The target is a bacterial type II toxin-antitoxin system MqsA family antitoxin.

Target sequence: MECVICKHGTTRSDFVTVTLERDNFIVILKQVPADICQNCGEYYLSESVTAEVLQKAEDAVNKGAEVEIIRYVA

Starting nanobody, numbered sequentially along the chain: QVQLVESGGGLVQAGGSLRLSCAASGYTDSIYKMGWYRQAPGKERELVAGIRSSDGATYYADSVKGRFTISRDNAKNTVYLQMNSLKPEDTAVYYCAARTNGIPAKYYWGQGTQVTVSS

Folding the sequences together gives this model.
């Protein structure tokens, strides 16, 4: 896709680490599928990946986690 | 929130050099990348250079490759733009930007610093 931030590059499928931080917890998700702009390094998550990341973070918090590192594909 | 403070802009003759600085403060969340954008009158804001916080990967617009160098001081959340061999075409307001690492992604922008390159 065309990058909407730099307006010059195209994206390629790759993986990123996403950090979700709130007052009482930090959840780090590794190997999250993303499209990364080859020109500026901006990354984009699809709607379905975003939803799954948020669900995994909620599950970790519900188990009482204050800090947790999770692989997206587990 | 994040506050970004630029410095180092000014008037310089073509062929000269300037070094811009951008200090980030007031922010505790992780930053995915920082960078510099510029906007000349009547033009859209464009990427100049960026640096990814995790590994220091750098990104440059084609128009500045070989002349500009982005760098950072990880301990201070500060980035620098060394601008060499300046051309009148580099005249613009230069903005520092920081992109957070999370959902949703947030961008924070500085107020901008004027760079003017006279021929």
């Amino acid at each position: 896709m065309e990058c909407v931030i730099c307006k010059h590059g195209t994206t390629r499928s790759d993986f990123v680490t996403v950090t979700l931080e709130r007052d009482n917890f930090i959840v780090i998700l590794k190997q999250v599928p993303a499209d990364i702009c080859q020109n500026c390094g901006e990354y984009y998550l699809s709607e379905s990946v975003t939803a799954e990341v948020l669900q995994k973070a909620e599950d970790a918090v519900n188990k009482g986690a204050e800090v947790e590192i999770i692989r997206y594909v587990a | 929130q994040v506050q970004l403070v630029e410095s180092g802009g000014g008037l310089v003759q073509a062929g000269g050099s300037l070094r811009l600085s951008c200090a980030a403060s007031g922010y505790t969340d992780s930053i995915y990348k920082m960078g510099w954008y510029r906007q000349a009158p009547g033009k859209e804001r464009e990427l100049v250079a960026g640096i990814r916080s995790s590994d220091g990967a750098t990104y440059y617009a084609d128009s500045v490759k070989g002349r500009f160098t982005i760098s950072r001081d990880n301990a201070k959340n500060t980035v620098y733009l060394q601008m060499n061999s300046l051309k009148p075409e580099d005249t613009a307001v230069y903005y520092c930007a920081a992109r957070t690492n999370g959902i949703p992604a947030k961008y924070y922008w500085g107020q901008g610093t004027q760079v003017t390159v006279s021929s």

None of these binders has been made or tested, so all structures and binding effects are computed predictions.

## Mutant 1

With Thr28 to Ile and Tyr107 to Arg in place, the binder is predicted to outbind the starting design. In CDR3, Tyr107 hydrogen-bonds to and rests against target Glu42. Arginine instead forms a salt bridge with that carboxylate and leans on target Ile5. Position 28, in CDR1, has no lasting contact either way, so the charge pairing is the likelier cause, though it is not isolated. This mutant becomes the running best.

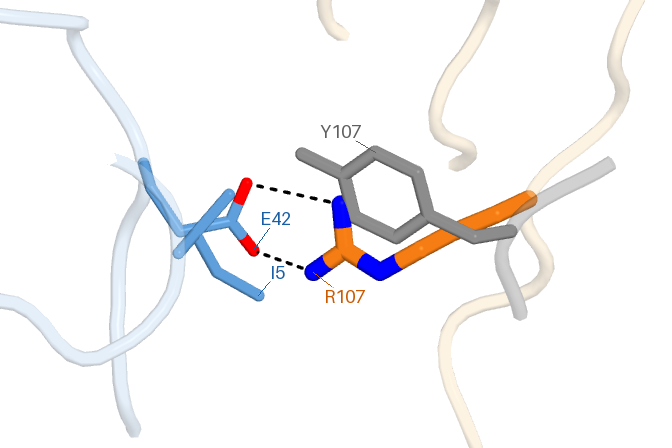
Tyr107 to Arg beside target Ile5 and Glu42, with the old side chain gray, the new one orange and target residues blue. Only one of the repeated predictions is pictured each time, with dashes for its possible hydrogen bonds; the description keeps to bonds found in a majority of the models.

## Mutant 2

In the Lys33 to Val, Ile103 to Ser variant, the binder's predicted hold is far weaker, and no reliable pose emerges. Lys33 in CDR1 salt-bridges target Glu42 and hydrogen-bonds to the Cys40 backbone, neither of which valine's side chain can do. Ile103 in CDR3 covers target Val18, Leu20, Leu45, Thr50, Val53 and Leu54, a largely hydrophobic patch that probably suits serine poorly.

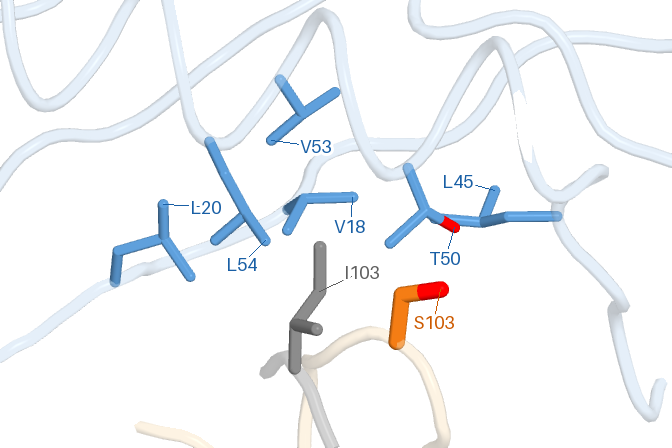
Ile103 to Ser, overlaid on the earlier pose, with target Val18, Leu20, Leu45, Thr50, Val53 and Leu54.

## Mutant 3

With Tyr27 to Lys and Lys33 to Asn, predicted recognition is much poorer than in the running best, and the binding mode is uncertain. Tyr27 in CDR1 lies against target Glu21 and hydrogen-bonds to it. Lysine could in principle pair with that acid, but lacks the ring. Asn33 is neutral and short, so it cannot preserve the salt bridge to target Glu42.

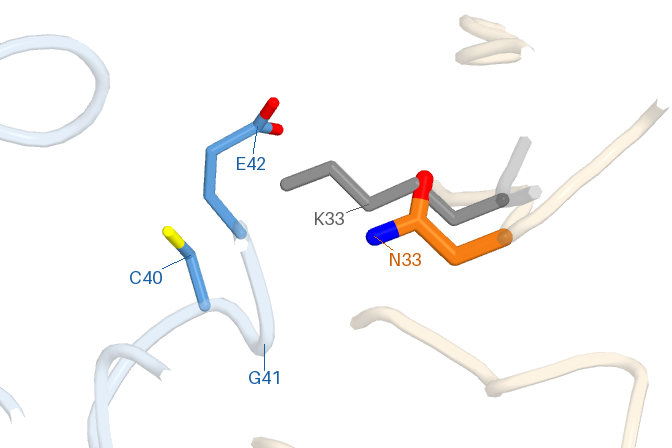
Lys33 to Asn near target Cys40, Gly41 and Glu42.

## Mutant 4

With Gly102 to His and Ile103 to Val in CDR3, the binder is predicted to outbind the running best. Where glycine only grazes target Thr19, histidine packs against it and hydrogen-bonds to Glu21. Valine keeps only target Val18 and Leu45 from the hydrophobic patch, but adds a backbone-to-backbone hydrogen bond with Thr19.

Binder Asn101 also gains contact with target Val18 while losing a backbone hydrogen bond to Tyr43, and binder Leu47 and Arg99 stop packing on target Cys40 and Glu42, respectively. A closer fit along the target's strand may outweigh these losses. Both substitutions join the running best.

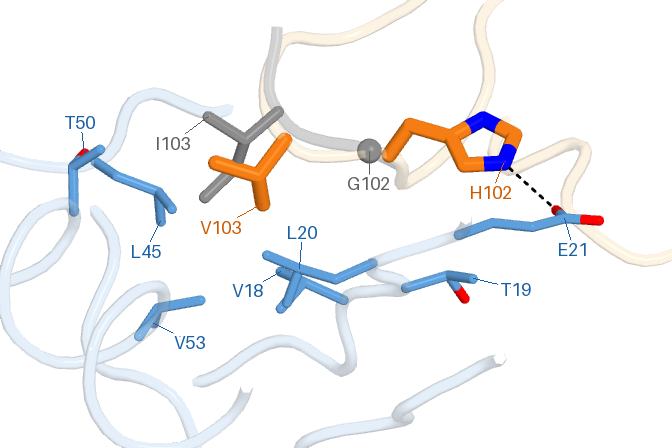
Gly102 to His and Ile103 to Val, with target Val18, Thr19, Leu20, Glu21 and Leu45.

## Mutant 5

In the Tyr32 to Trp, Arg99 to Gly variant, the modelled hold is far weaker, with no dependable pose. Tyr32 in CDR1 packs against target Gly41 and Tyr43 and hydrogen-bonds to the Gly41 backbone; tryptophan is bulkier and lacks the hydroxyl. Glycine removes a CDR3 side chain that salt-bridges target Glu42 and both packs against and hydrogen-bonds to Tyr43.

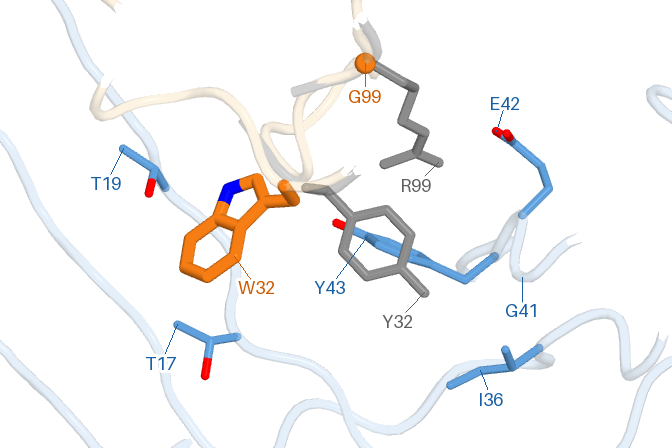
Tyr32 to Trp and Arg99 to Gly, overlaid on the earlier pose, with target Gly41, Glu42 and Tyr43.

## Mutant 6

With Thr100 to Leu and Asn101 to Met in CDR3, predicted recognition is much poorer, and the binder finds no convincing placement. Thr100 only brushes target Tyr43, but Asn101 hydrogen-bonds to the target's Thr17 backbone and to Thr19. Methionine cannot reproduce an amide's bonding, which may be the larger loss.

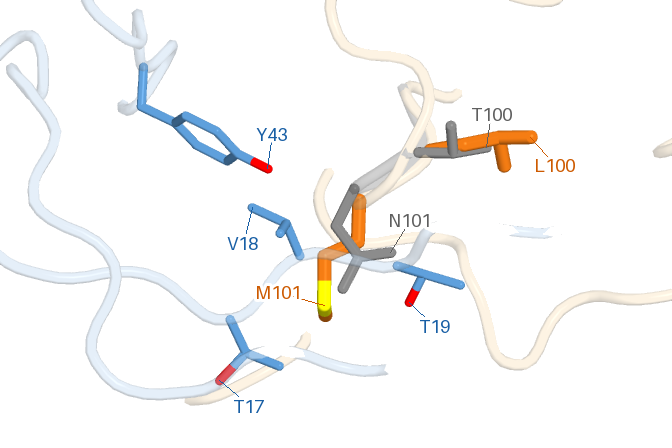
Thr100 to Leu and Asn101 to Met, overlaid on the earlier pose, with target Thr17, Val18, Thr19 and Tyr43.

## Mutant 7

With Tyr32 to His and Thr100 to Asp in place, the binder is predicted to fall far below the running best, and its pose is unresolved. Histidine may be too short to reach the target's Gly41 backbone as tyrosine does. Aspartate also brings negative charge toward a surface that already carries target Glu42.

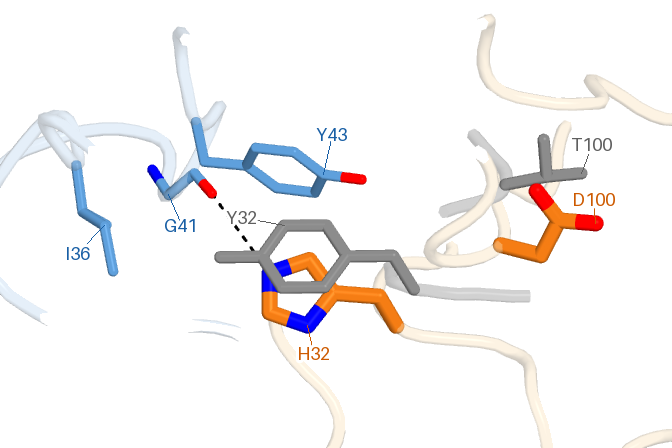
Tyr32 to His and Thr100 to Asp near target Ile36, Gly41 and Tyr43.

## Mutant 8

In the Arg99 to Lys, Arg107 to Leu variant, the computed hold is far weaker, without a trustworthy pose. Both arginines salt-bridge target Glu42. Leucine gives up one charge, while lysine keeps the other but lacks the broad guanidinium group that probably helps Arg99 engage target Tyr43 as well.

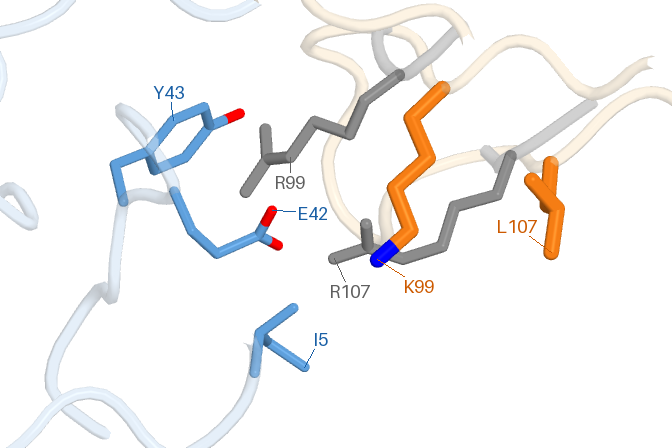
Arg99 to Lys and Arg107 to Leu near target Ile5, Glu42 and Tyr43.

## Mutant 9

With Tyr59 to Ser and Arg107 to Lys, predicted recognition is much poorer, and no clear binding mode appears. Tyr59 in CDR2 lies across target Asn39, Cys40 and Gly41, a surface serine is too small to cover. Lys107 could still pair with target Glu42, so the lost ring is a plausible cause, though either change may contribute.

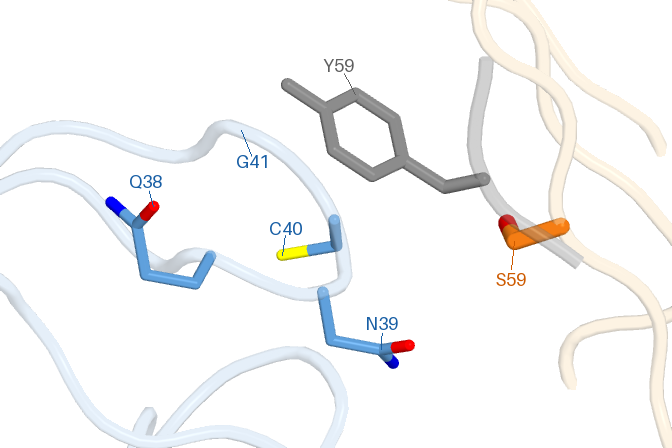
Tyr59 to Ser near target Gln38, Asn39, Cys40 and Gly41.

## Mutant 10

With His102 to Asn and Val103 to Leu in place, the binder is predicted to underperform the running best by a wide margin. Asn102 only skims target Thr19 and Glu21, losing histidine's packing and hydrogen bond. Leu103 extends to target Leu20 and Val53 but gives up the backbone bond with Thr19, and binder Asn101 also loses a bond to Thr19. Wider hydrophobic coverage and some regained contacts elsewhere apparently do not repay the looser fit along the strand.

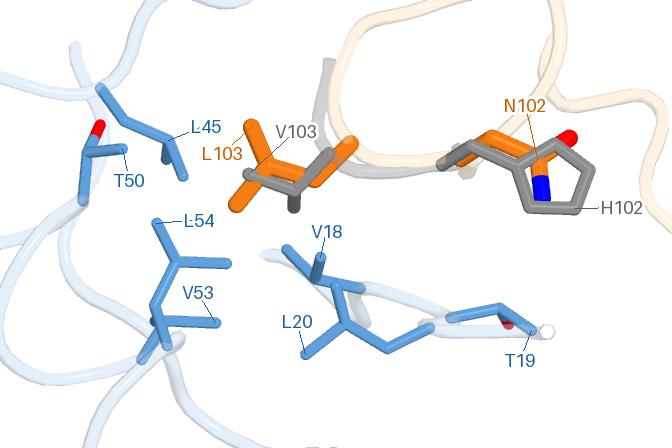
His102 to Asn and Val103 to Leu, with target Val18, Thr19, Leu20, Leu45 and Val53.

## Mutant 11

In the Tyr32 to Ser, Asn101 to Leu variant, the expected hold is far weaker, and the pose cannot be trusted. Serine keeps a hydroxyl but lacks the ring that packs on target Gly41 and Tyr43. Leucine resembles asparagine in size, yet its side chain offers no hydrogen bonds to target Thr17 or Thr19.

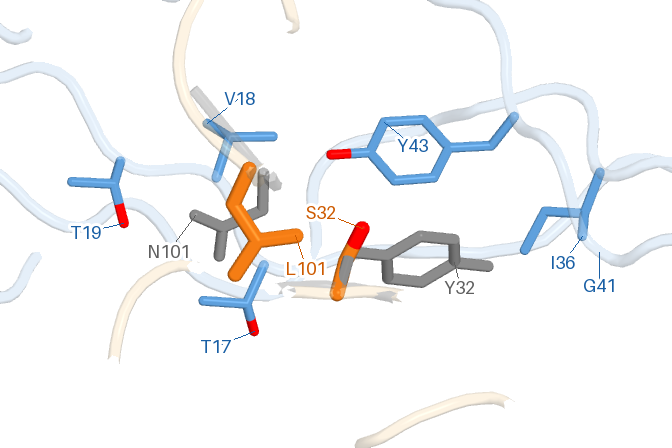
Tyr32 to Ser and Asn101 to Leu, overlaid on the earlier pose, with target Thr17, Thr19, Gly41 and Tyr43.

## Mutant 12

With Tyr32 to Asp and Arg99 to Lys, modelled recognition is much poorer, with no settled pose. Both original residues pack on target Tyr43, so this pair probably weakens that contact twice over. Aspartate may also be repelled by nearby target Glu42.

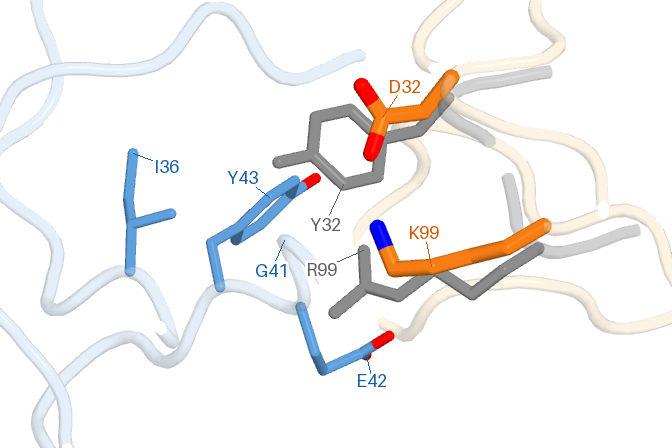
Tyr32 to Asp and Arg99 to Lys near target Gly41, Glu42 and Tyr43.

## Mutant 13

With Arg52 to Asp and Arg107 to Asn in place, the binder is predicted to trail the running best badly, and its placement is uncertain. Arg52 in CDR2 makes only glancing contact with target Ile36 and Gly41, while Arg107 salt-bridges Glu42. Losing that bridge and making the binder more negative probably both hurt at this acidic site.

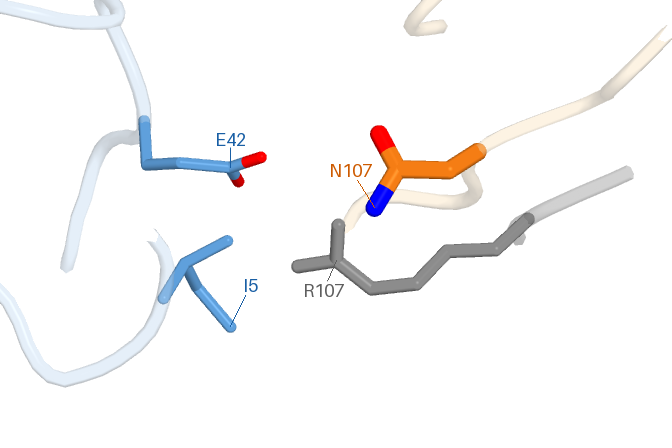
Arg107 to Asn near target Ile5 and Glu42.

## Mutant 14

In the Tyr59 to Leu, Asn101 to Tyr variant, the predicted hold is far weaker, and no credible pose forms. Leucine lacks the flat face that Tyr59 presents to target Asn39, Cys40 and Gly41. At 101, a large ring is unlikely to match the compact amide's bonds to target Thr17 and Thr19.

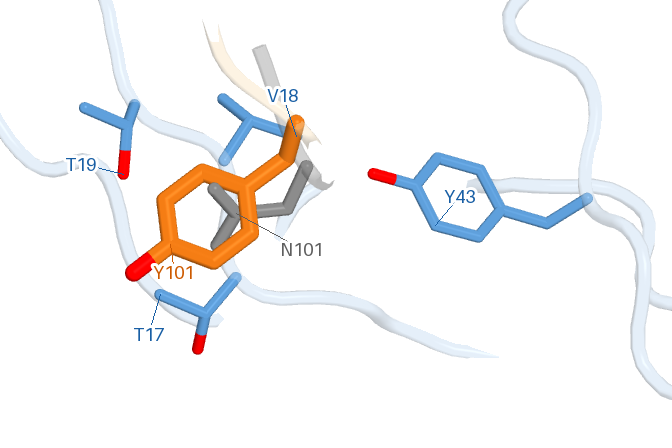
Asn101 to Tyr, overlaid on the earlier pose, with target Thr17, Val18, Thr19 and Tyr43.

## Mutant 15

With His102 to Gly and Arg107 to Tyr, both returns to starting residues, computed recognition is much poorer than in the running best. Glycine loses the packing on target Thr19 and the bond to Glu21, and tyrosine trades the Glu42 salt bridge for a hydrogen bond and packing. Binder Asn101 and Val103 slip off target Val18, and binder Asp29 comes close to the like-charged target Glu21. Val103 stays in this mutant, so valine alone does not seem to sustain the improved fit.

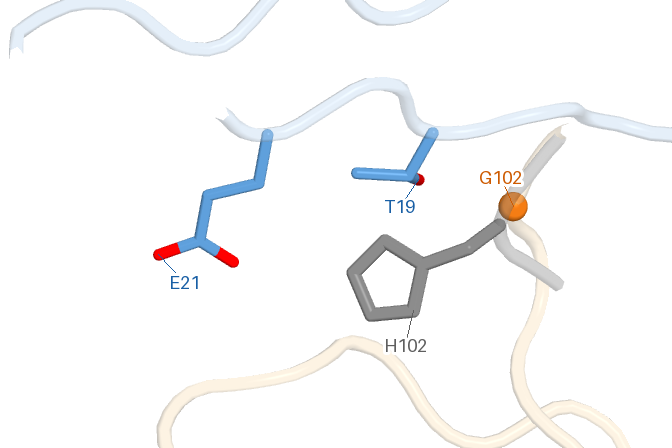
His102 to Gly near target Thr19 and Glu21.

## Mutant 16

With Tyr32 to Arg and Arg52 to Lys in place, the binder is predicted to do far worse than the running best, with no well-defined pose. The change at 52 preserves charge at a marginal contact. Suspicion therefore falls on position 32, where flexible arginine may not reproduce tyrosine's fit against target Gly41 and Tyr43.

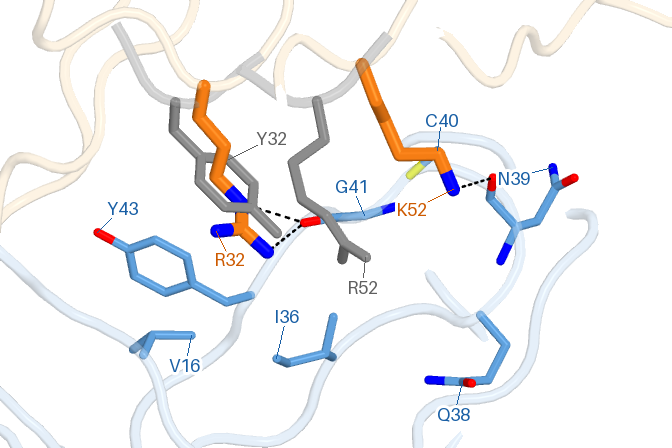
Tyr32 to Arg and Arg52 to Lys near target Ile36, Cys40, Gly41 and Tyr43.

## Mutant 17

In the Lys33 to Arg, Arg107 to Asn variant, the modelled hold is far weaker, and the binding mode is in doubt. Asn107 removes a salt bridge to target Glu42. Arg33 remains positive, but its larger tip may not fit where lysine reaches both target Glu42 and the Cys40 backbone.

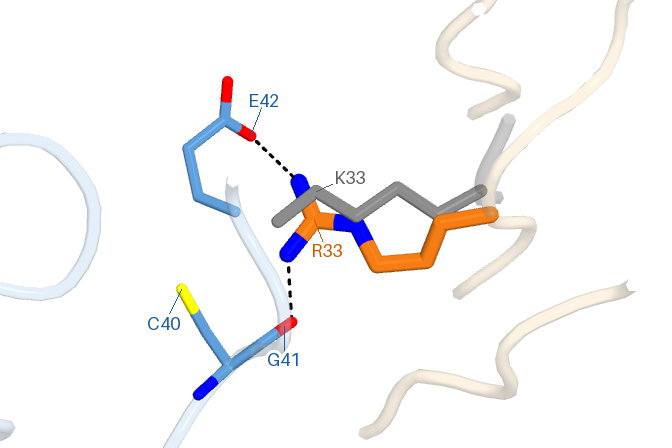
Lys33 to Arg near target Cys40, Gly41 and Glu42.

## Mutant 18

With Tyr59 to Trp and Asn101 to Tyr, predicted recognition is much poorer than in the running best. Trp59 still covers target Asn39, Cys40 and Gly41. Tyr101 keeps the backbone pairing with target Thr19 and adds a backbone hydrogen bond to Tyr43, but loses the Thr17 bond, the second Thr19 bond and the Val18 packing. Binder His102 also stops packing on Thr19. Despite some added packing elsewhere, these losses point to position 101 as the likelier cause.

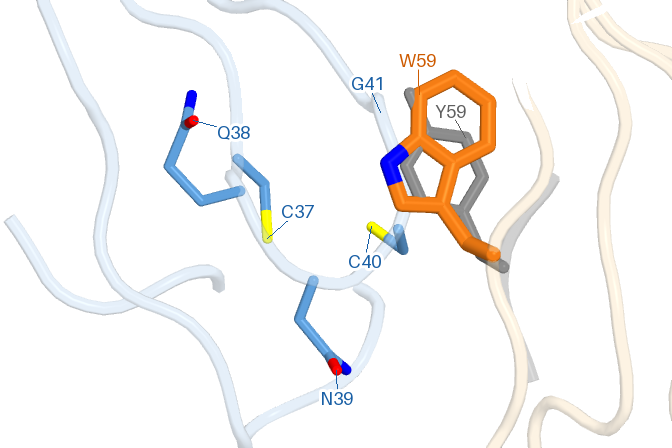
Tyr59 to Trp near target Cys37, Gln38, Asn39, Cys40 and Gly41.

## What the target asks of a binder

Mutant 4 is the best design overall, carrying Thr28 to Ile, Gly102 to His, Ile103 to Val and Tyr107 to Arg. It is predicted to bind far better than the starting design, with moderate confidence in the modelled interface.

Final sequence: QVQLVESGGGLVQAGGSLRLSCAASGYIDSIYKMGWYRQAPGKERELVAGIRSSDGATYYADSVKGRFTISRDNAKNTVYLQMNSLKPEDTAVYYCAARTNHVPAKRYWGQGTQVTVSS

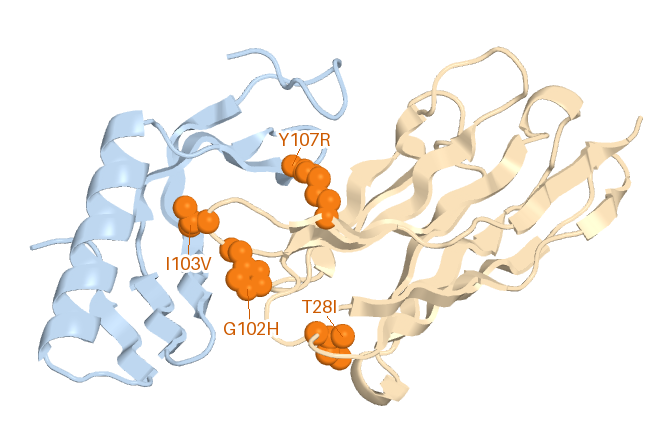
The final complex, with the target pale blue, the binder pale orange and side chains that differ from the start as orange spheres.

The predictions favor positive charge around target Glu42, supplied by binder Lys33, Arg99 and Arg107. They favor aromatic rings at binder positions 32 and 59, lying against the target from Asn39 to Tyr43. Along the target strand from Thr17 to Glu21, they favor a compact amide at binder position 101, histidine at 102 and a small hydrophobic residue at 103 that allows backbone pairing with Thr19. Binder Tyr27 adds a hydrogen bond to target Glu21, and framework Glu44 pairs with target Lys7.

The predictions argue against removing those positive charges, adding acids near them, replacing Tyr32 or Asn101, or gaining hydrophobic coverage at the expense of the strand's hydrogen bonds. Even swaps between lysine and arginine appear only in poorer mutants. Because every mutant changes two residues, these preferences for single positions remain inferences.